# Mutations in a minibinder against a Planctomycetota globin

The target was a globin domain-containing protein from Planctomycetota.

Target sequence: MNAARIQRIQSSFDYLAPRADELVERFYATLFATHPEVRSMFPADMNDQRQKLKASIALVVRNVARFEELTPALEQMGARHADYGVLPAHYPIVRDTLLGVMAEMAGDVWTAQLTEDWSAALNAVAGVMINGQQQAGRKAA

Starting binder sequence: SEEVFEMIMSEALALVIKLVLSGKLTPEQIMEKVMKLIRRRAKEEGAEEDIDELIELSKLNLKDLVTIFKGDYGFLGSKEMAEKLKKKEKGQ

Co-folded model of the target and the binder:
Amino acid sequence: MNAARIQRIQSSFDYLAPRADELVERFYATLFATHPEVRSMFPADMNDQRQKLKASIALVVRNVARFEELTPALEQMGARHADYGVLPAHYPIVRDTLLGVMAEMAGDVWTAQLTEDWSAALNAVAGVMINGQQQAGRKAA
Amino acid sequence: SEEVFEMIMSEALALVIKLVLSGKLTPEQIMEKVMKLIRRRAKEEGAEEDIDELIELSKLNLKDLVTIFKGDYGFLGSKEMAEKLKKKEKGQ
């Protein structure tokens, strides 16, 4: 990932960070409205879930320049998601929901370039997590 | 310098990931070992006068990494909810 893309991701997140609680609240509200079939995968009280998503997004952004160093941990997280019943098809849903909420919150500041930049980062995370699912399936075999 | 900071943070990140995946240490023990590494490496690179700033900038990021990756957290679902769904299915 080139330096200009990294800078745009970090700068756009710095812009949204003061509203990070709103971001994660709107993410789950939108996710459950558009995909009610996943609601049963989550507890009734979403406070802890929202705080951990907020921390996870910040963690990814803070480490986007050294993303490959996260690979083993992301693979383990992907294997955990498979144990929770998560399918590879769920990852694009999460990506598109998050991108939509960020674009709405940023308004006129949000650009097509930012959509491409964040899509690339989120797809890289998803790809590693899906690989972790495959590795866990091979061990079980 | 920024290059020294990036190098030390990369080493700290690698150690956190290794210790999380080992499963042998508590989050507090992992953070203790990682902070010791950061202090030692900053001294070795001649950045000792910057060490307190480096520690503060890194602390929440690395602590969040340990918390997120060592726990049972998932963006979609959780271990608790997956176990509840399995128990309902066993009632058949």
């Amino acid at each position: 990932m080139n330096a200009a893309r990294i800078q745009r991701i970090q700068s756009s997140f710095d812009y949204l960070a003061p509203r990070a609680d709103e971001l994660v609240e709107r993410f789950y509200a939108t996710l459950f409205a558009t995909h009610p079939e996943v609601r049963s995968m989550f507890p009734a009280d979403m406070n802890d879930q929202r705080q951990k998503l907020k921390a996870s997004i910040a963690l990814v952004v803070r480490n986007v320049a050294r993303f490959e160093e996260l690979t083993p941990a992301l693979e383990q997280m992907g294997a955990r998601h498979a144990d929770y019943g998560v399918l590879p098809a769920h990852y694009p849903i999460v990506r598109d929901t998050l991108l939509g909420v960020m674009a709405e919150m940023a308004g006129d500041v949000w650009t097509a370039q930012l959509t491409e930049d964040w899509s690339a980062a989120l797809n890289a995370v998803a790809g590693v997590m899906i690989n972790g699912q495959q590795q866990a399936g091979r061990k079980a075999a | 310098s920024e290059e020294v900071f990036e190098m030390i943070m990369s080493e700290a990140l690698a150690l956190v990931i290794k210790l999380v995946l080992s499963g042998k240490l508590t989050p507090e023990q992992i953070m203790e070992k990682v902070m010791k590494l950061i202090r030692r490496r900053a001294k070795e690179e001649g950045a000792e006068e910057d060490i307190d700033e480096l520690i503060e900038l890194s602390k929440l990021n690395l602590k969040d990494l340990v918390t997120i990756f060592k726990g049972d957290y998932g963006f979609l679902g959780s271990k608790e909810m997956a176990e509840k769904l399995k128990k309902k299915e066993k009632g058949q």

All structures and outcomes described here were computed, and none was confirmed by experiment.

## G77Y/A82W

The first candidate mutated the binder's loop residue Gly77, which grazed target Met41, Phe42, Gln49 and Tyr84, and Ala82 in helix 4, which rested on Tyr84. The calculation disfavored it relative to the starting design, which remained the baseline. No reliable complex was predicted, possibly because these small residues left little room for aromatic rings.

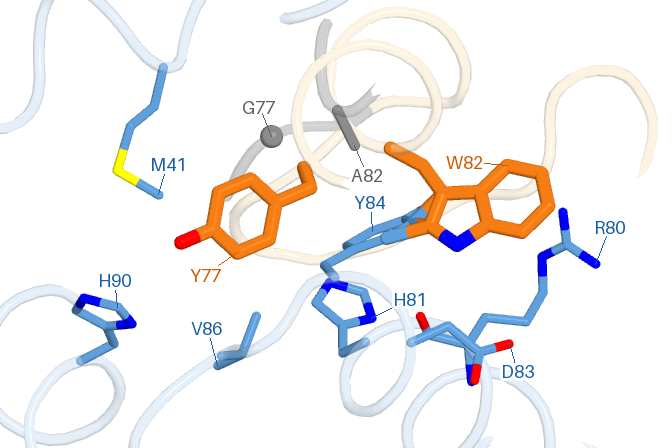
G77Y/A82W near target Met41, His81 and Tyr84, with old side chains in gray, new ones in orange and target residues in blue. The close-ups each come from a single predicted structure, whose polar contacts are dashed; the discussion ignores those that don't recur across predictions.

## G74S/A82L

Binder Gly74, whose loop backbone hydrogen-bonded to target Gln49, became serine, while Ala82, against target Tyr84, became leucine. This pair was also disfavored. The binder could not be placed with confidence; the loop may need glycine's backbone freedom, or leucine may have crowded Tyr84.

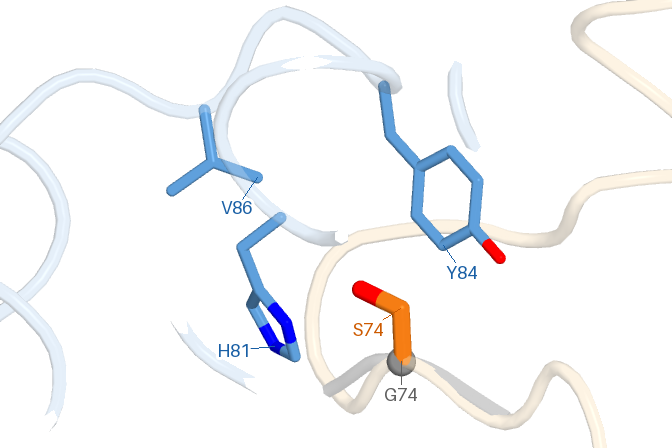
G74S with target His81, Tyr84 and Val86.

## L13A/L76I

Two binder leucines were mutated: Leu13 in helix 1, against target Arg66, Glu69 and Leu70, and Leu76 in the loop, among target Phe42, Val86, His90 and Val94. The calculation favored the baseline and gave the candidate no dependable pose. Alanine may have sacrificed packing, or isoleucine, which branches nearer the backbone, may have fitted the pocket poorly.

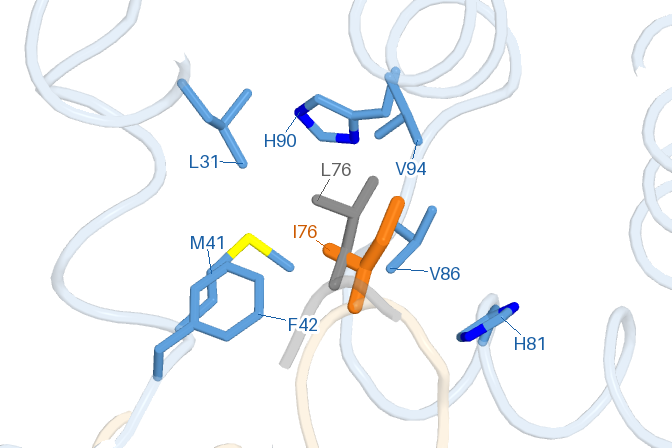
L76I among target Phe42, Val86, His90 and Val94.

## S10N/L76Y

Tyrosine replaced binder Leu76 in the same pocket, and asparagine replaced Ser10 of helix 1, a hydrogen-bond partner of target Glu69. The result was strongly disfavored, and its binding mode was uncertain. A bulky phenol plausibly overfilled the pocket, although S10N could have contributed.

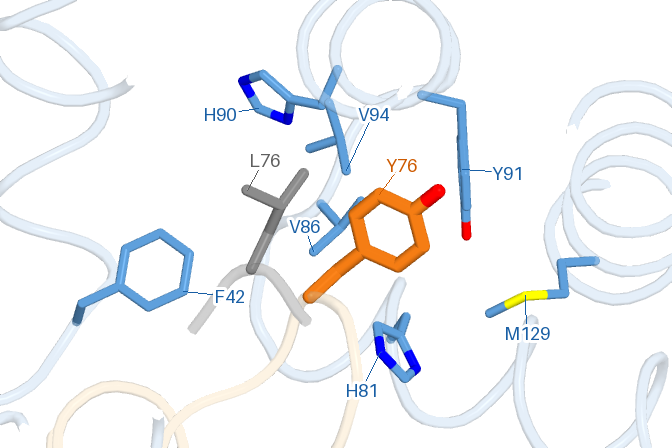
L76Y with target Phe42, Val86, Tyr91 and Val94.

## L60E/M81Q

This candidate changed binder Leu60 in helix 3, which had no consistent target contact, and Met81 in helix 4, which lay against target Met41, Phe42 and Pro43. It was favored by the calculation and became the baseline.

Gln81 kept the packing against Met41 and Phe42 and added a hydrogen bond to the backbone of target Ser40. Glu60 brushed target Arg62, while binder Ile68 lost its backbone bond to target Arg80. The amide's hydrogen bond or an acid near arginine could explain the gain, but neither was tested alone.

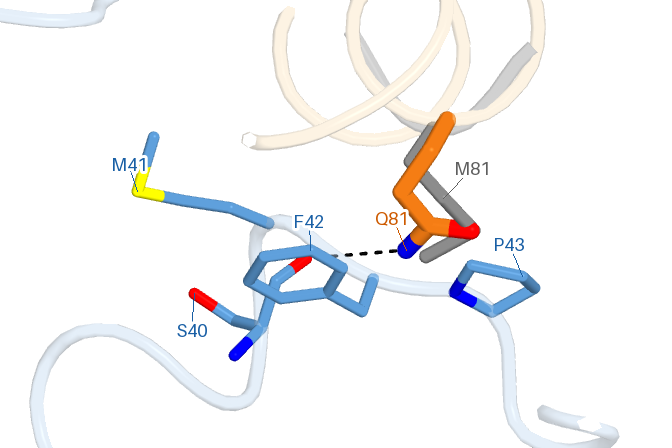
M81Q beside target Ser40, Met41, Phe42 and Pro43.

## E6K/F75R

Binder Glu6 in helix 1, salt-bridged to target Arg66, became lysine. Arginine replaced the loop's Phe75, which nestled against target Ser56, Met77, His81 and Met129. The calculation strongly disfavored the combination and found no convincing complex. Lysine probably repelled Arg66, and burying arginine in a largely nonpolar site would also be costly.

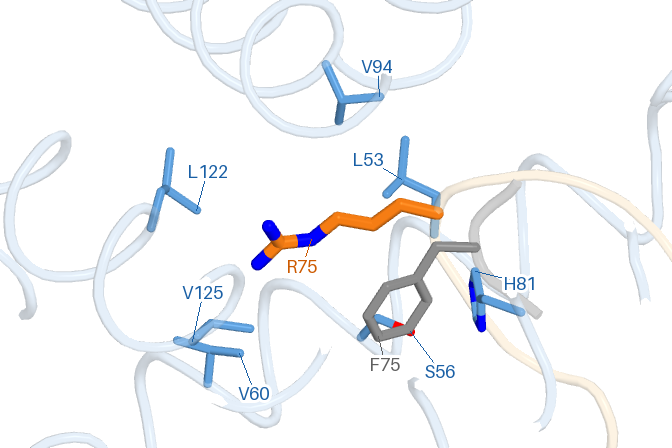
F75R with target Leu53, Ser56, His81 and Val94.

## I17Y/G71Y

Tyrosines replaced binder Ile17 in helix 1, which touched target Leu70, and Gly71 in the loop, whose backbone bonded to target Arg80. This candidate was heavily disfavored. Tyr17 hydrogen-bonded to target Gln76, the Tyr71 backbone switched to target Lys52, and binder Phe69 lost its packing against target Leu59 and Leu74. The added bulk appeared to have shifted the binder.

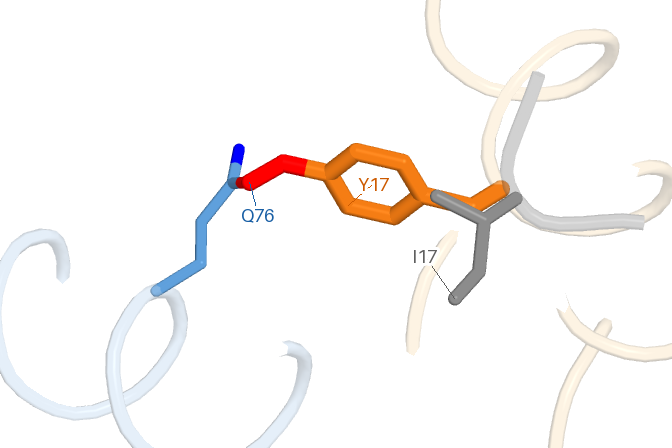
I17Y near target Gln76, with the old binder superimposed on the new pose.

## T67K/Q81A

Binder Thr67 in helix 3, without a regular target partner, became lysine, and Gln81, bonded to the target's Ser40 backbone, became alanine. The baseline was favored by a wide margin. Lys67 found no partner, while Ala81 still touched target Met41 and Phe42 but lacked the hydrogen bond. That loss may have mattered, as may the lost packing between binder Ile68 and target Lys52.

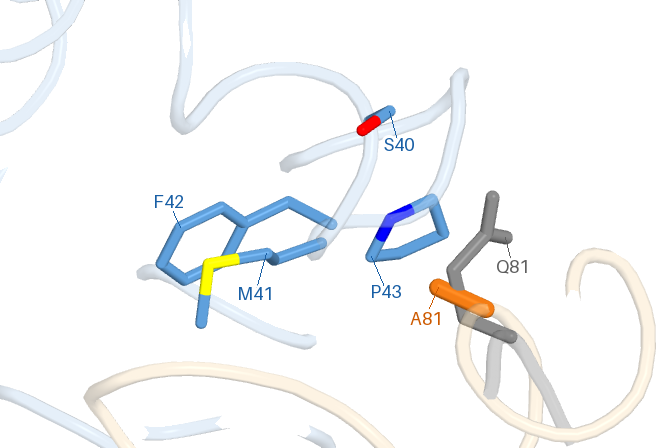
Q81A beside target Ser40, Met41 and Phe42.

## F75A/A82M

Here binder Phe75, seated against target Ser56, Met77, His81 and Met129, was shortened to alanine, and Ala82, on target Tyr84, became methionine. The calculation sharply disfavored the pair. Met82 still met Tyr84, but Ala75 made only a backbone hydrogen bond to target Tyr28. Emptying the ring's pocket was the likelier cause.

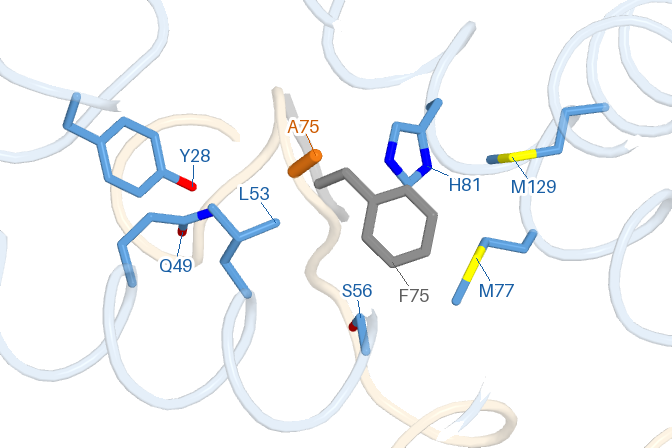
F75A with target Tyr28, Ser56, Met77, His81 and Met129.

## N61F/L76H

Binder Asn61 in helix 3, which touched target Arg62 and hydrogen-bonded to Asn63, became phenylalanine. Histidine replaced Leu76, which contacted target Phe42, Val86 and Val94. Strongly disfavored, the candidate had no trustworthy pose. Either mutation could have been responsible, since one removed a hydrogen-bonding group and the other brought polarity to a hydrophobic site.

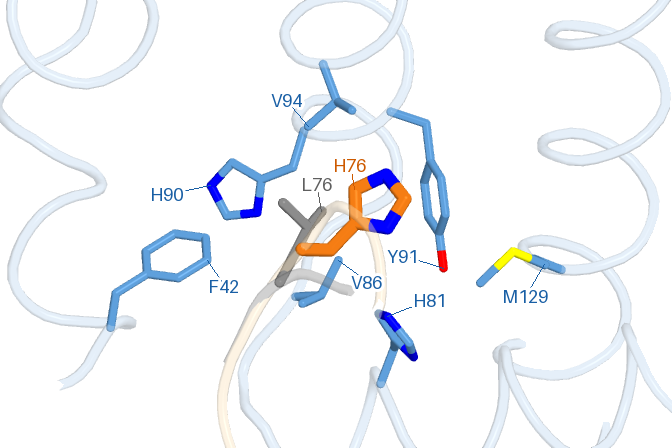
L76H among target Phe42, His81, Val86 and Val94.

## E60D/F69L

Two side chains in binder helix 3 were made smaller: Glu60, at the fringe of target Arg62, and Phe69, against target Leu59, Ala73, Leu74 and Met77. The calculation greatly favored the baseline. Asp60 had no lasting contact, and Leu69 retained only Ala73 and a backbone bond to target Arg80. Leucine seemed too small to span this hydrophobic patch.

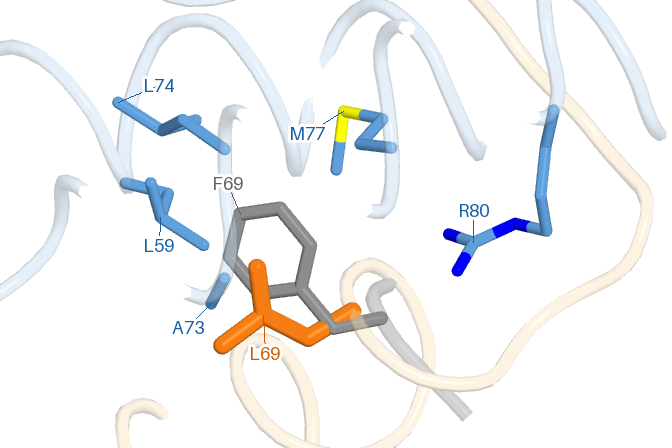
F69L with target Leu59, Ala73, Leu74 and Met77.

## Y73E/K84E

Glutamates replaced the binder's loop residue Tyr73, which lay against target Lys52 and Met77 and bonded to the Leu53 backbone, and Lys84 in helix 4, which had no stable contact. This change was strongly disfavored. Glu73 only skimmed target Gln49, Lys52, Arg80 and Tyr84, and Glu84 remained unengaged. A carboxylate was apparently a poor substitute at position 73, despite the basic residues nearby.

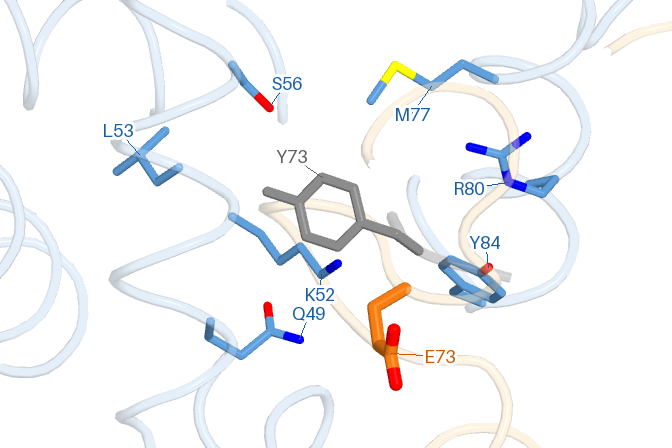
Y73E near target Gln49, Lys52, Arg80 and Tyr84.

## V66E/K86R

Binder Val66 in helix 3, with no persistent target contact, became glutamate, and Lys86 in helix 4, in glancing contact with target Asp83, became arginine. The calculation strongly favored this candidate, which was carried forward as the baseline with L60E/M81Q retained.

Neither new residue gained a contact, so their own interactions did not explain the result. Elsewhere, binder Met9 and Ile17 gained packing against target Arg66 and Ala73, respectively, and binder Ser10 exchanged its hydrogen bond to target Glu69 for packing. An indirect effect on the binder's seating was possible.

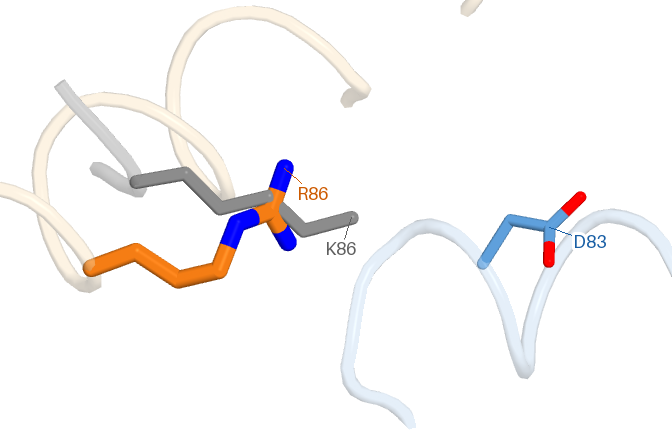
K86R beside target Asp83.

## E60L/Y73T

Binder Glu60, now salt-bridged to target Arg62, reverted to leucine, and Tyr73, now against target Asp48 and Lys52, became threonine. The calculation was essentially indifferent, and the baseline stood. Leu60 touched Arg62 without the bridge, while Thr73 hydrogen-bonded to Asp48 and Lys52, and binder Thr67 engaged target Gln51 and Lys52. These gains may have offset the losses.

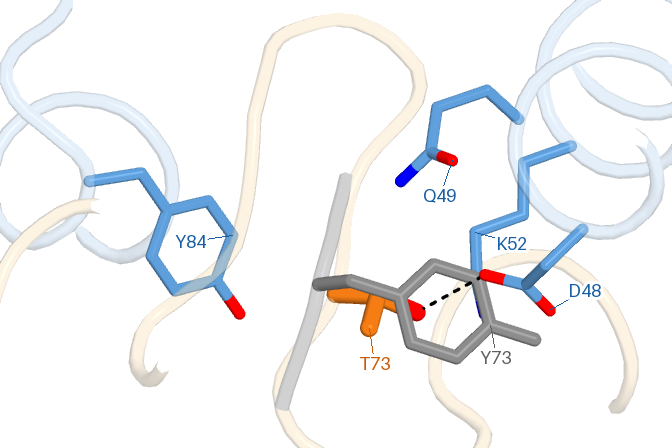
Y73T with target Asp48, Gln49, Lys52 and Tyr84.

## E6D/Q81R

Aspartate replaced binder Glu6, the partner of target Arg66, and arginine replaced Gln81, which bonded to the backbone of target Ser40 and Phe42. Neither favored nor disfavored, the candidate was not retained. Asp6 preserved the salt bridge, and Arg81 kept the Ser40 bond and packing against target Met41 and Phe42, which probably accounted for the tie.

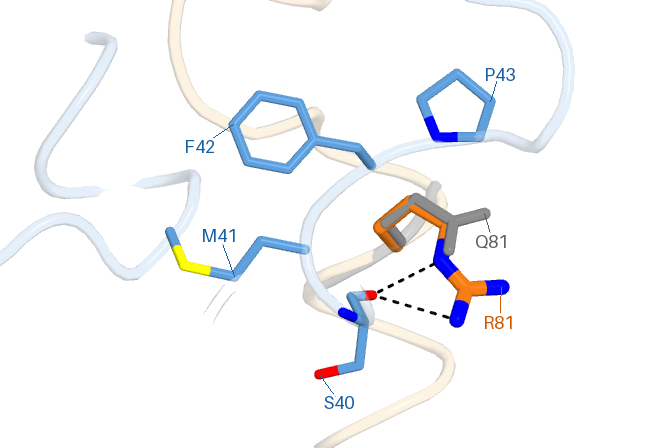
Q81R beside target Ser40, Met41, Phe42 and Pro43.

## L21R/K70F

Binder Leu21 in helix 1, resting on target Pro72 and Gln76, became arginine, and Lys70 in the loop, backbone-bonded to target Lys52, became phenylalanine. The calculation heavily disfavored them. Arg21 scarcely reached target Glu68, Glu69 and Pro72, and Phe70 held no regular contact. Binder Glu6 and Met9 also lost target Arg66, suggesting that helix 1 had been displaced.

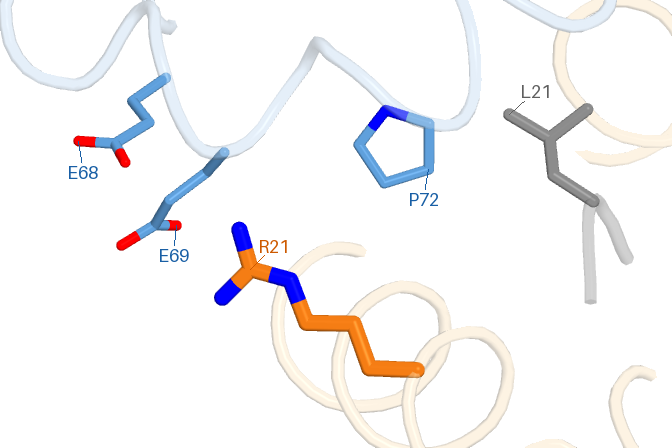
L21R near target Glu68, Glu69 and Pro72, with the old binder superimposed on the new pose.

## N61K/L76K

Lysines replaced binder Asn61, hydrogen-bonded to target Arg62 and Asn63, and Leu76, surrounded by target Phe42, His81, Val86 and Val94. The candidate was strongly disfavored, and no reliable arrangement emerged. Positive charge probably suited neither the neighborhood of Arg62 nor the hydrophobic pocket.

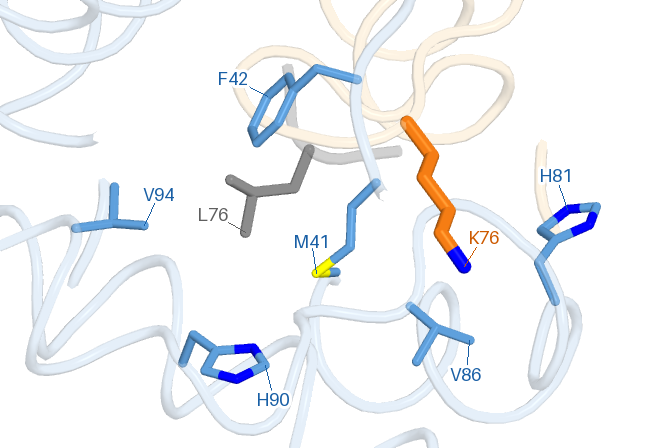
L76K among target Phe42, His81, Val86 and Val94.

## E6N/Y73N

Binder Glu6, paired with target Arg66, and Tyr73, against target Asp48 and Lys52, both became asparagine. The calculation showed no clear preference, leaving the baseline in place. Asn6 hydrogen-bonded to Arg66, and Asn73 bonded to Asp48 and Lys52 much as threonine had. Neutral polar groups thus seemed adequate at both positions.

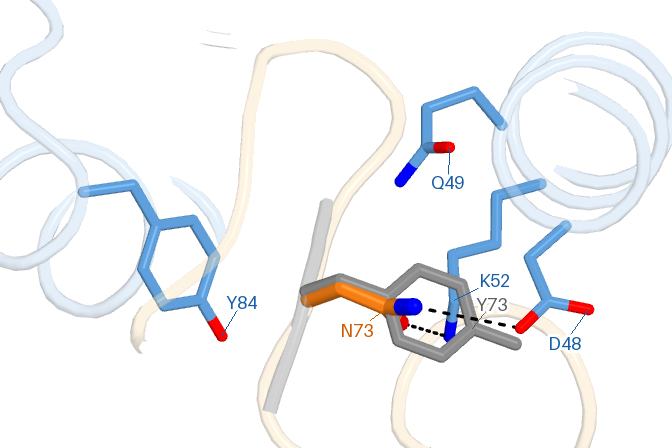
Y73N with target Asp48, Gln49, Lys52 and Tyr84.

## N61Y/S78M

Tyrosine replaced binder Asn61, with its bonds to target Arg62 and Asn63, and methionine replaced the loop's Ser78, which lightly touched target Met41, Gln49 and Tyr84. This pair was disfavored by a large margin. Tyr61 lay against target Leu59 and Asn63 without those bonds, and Met78 reached target Pro43. Binder Leu57 and Glu60 lost their packing against Arg62, so the ring may have disrupted this polar cluster.

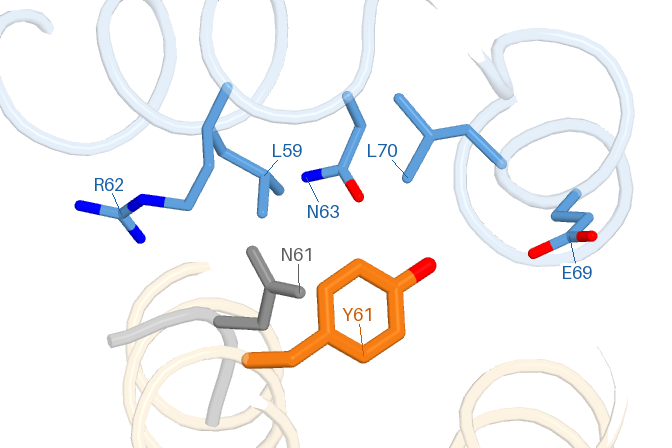
N61Y near target Leu59, Arg62 and Asn63.

## The resulting design and the target's preferences

The best design overall was the V66E/K86R candidate, carrying L60E/V66E/M81Q/K86R in all. It was strongly favored over the starting binder, and its interface was predicted with confidence.

Final sequence: SEEVFEMIMSEALALVIKLVLSGKLTPEQIMEKVMKLIRRRAKEEGAEEDIDELIELSKENLKDLETIFKGDYGFLGSKEQAEKLRKKEKGQ

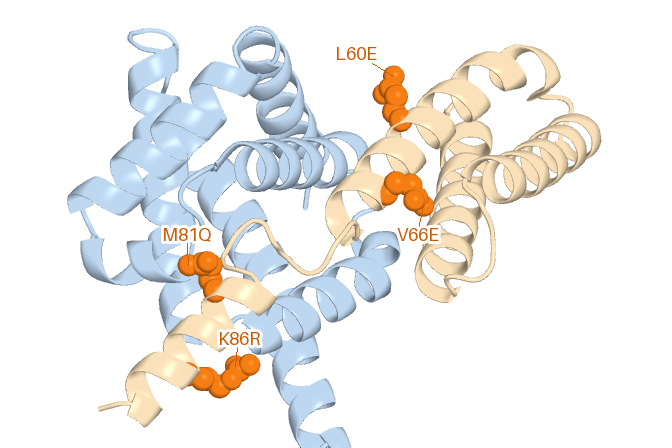
The final complex, with the target in pale blue, the binder in pale orange and the mutated side chains as orange spheres.

The predictions favored a hydrophobic center made of binder Phe69 against target Ala73 and Met77, Phe75 against target Leu53, Met77, His81 and Met129, and Leu76 against target Phe42, Val86 and Val94. Every candidate altering one of these was disfavored, even with isoleucine at 76, although each carried a second mutation. Around them, binder Gly71, Gly74 and Gly77 supplied backbone hydrogen bonds, while Leu13, Ile17 and Leu21 provided packing from helix 1.

At the edges, the predictions favored polar binder residues: a compact amide at 61 for target Arg62 and Asn63, glutamine or arginine at 81 for the target's Ser40 backbone, and an acid or amide at 6 for target Arg66. Binder position 73 accepted tyrosine, threonine or asparagine. Glu66 and Arg86 were favored as a pair for unclear reasons, whereas Glu60 appeared replaceable.

On this paired evidence, the binder changes to avoid were smaller side chains at 69 or 75, charge at 75 or 76, an acid at 73, and added bulk at Asn61, Ala82 or those loop glycines.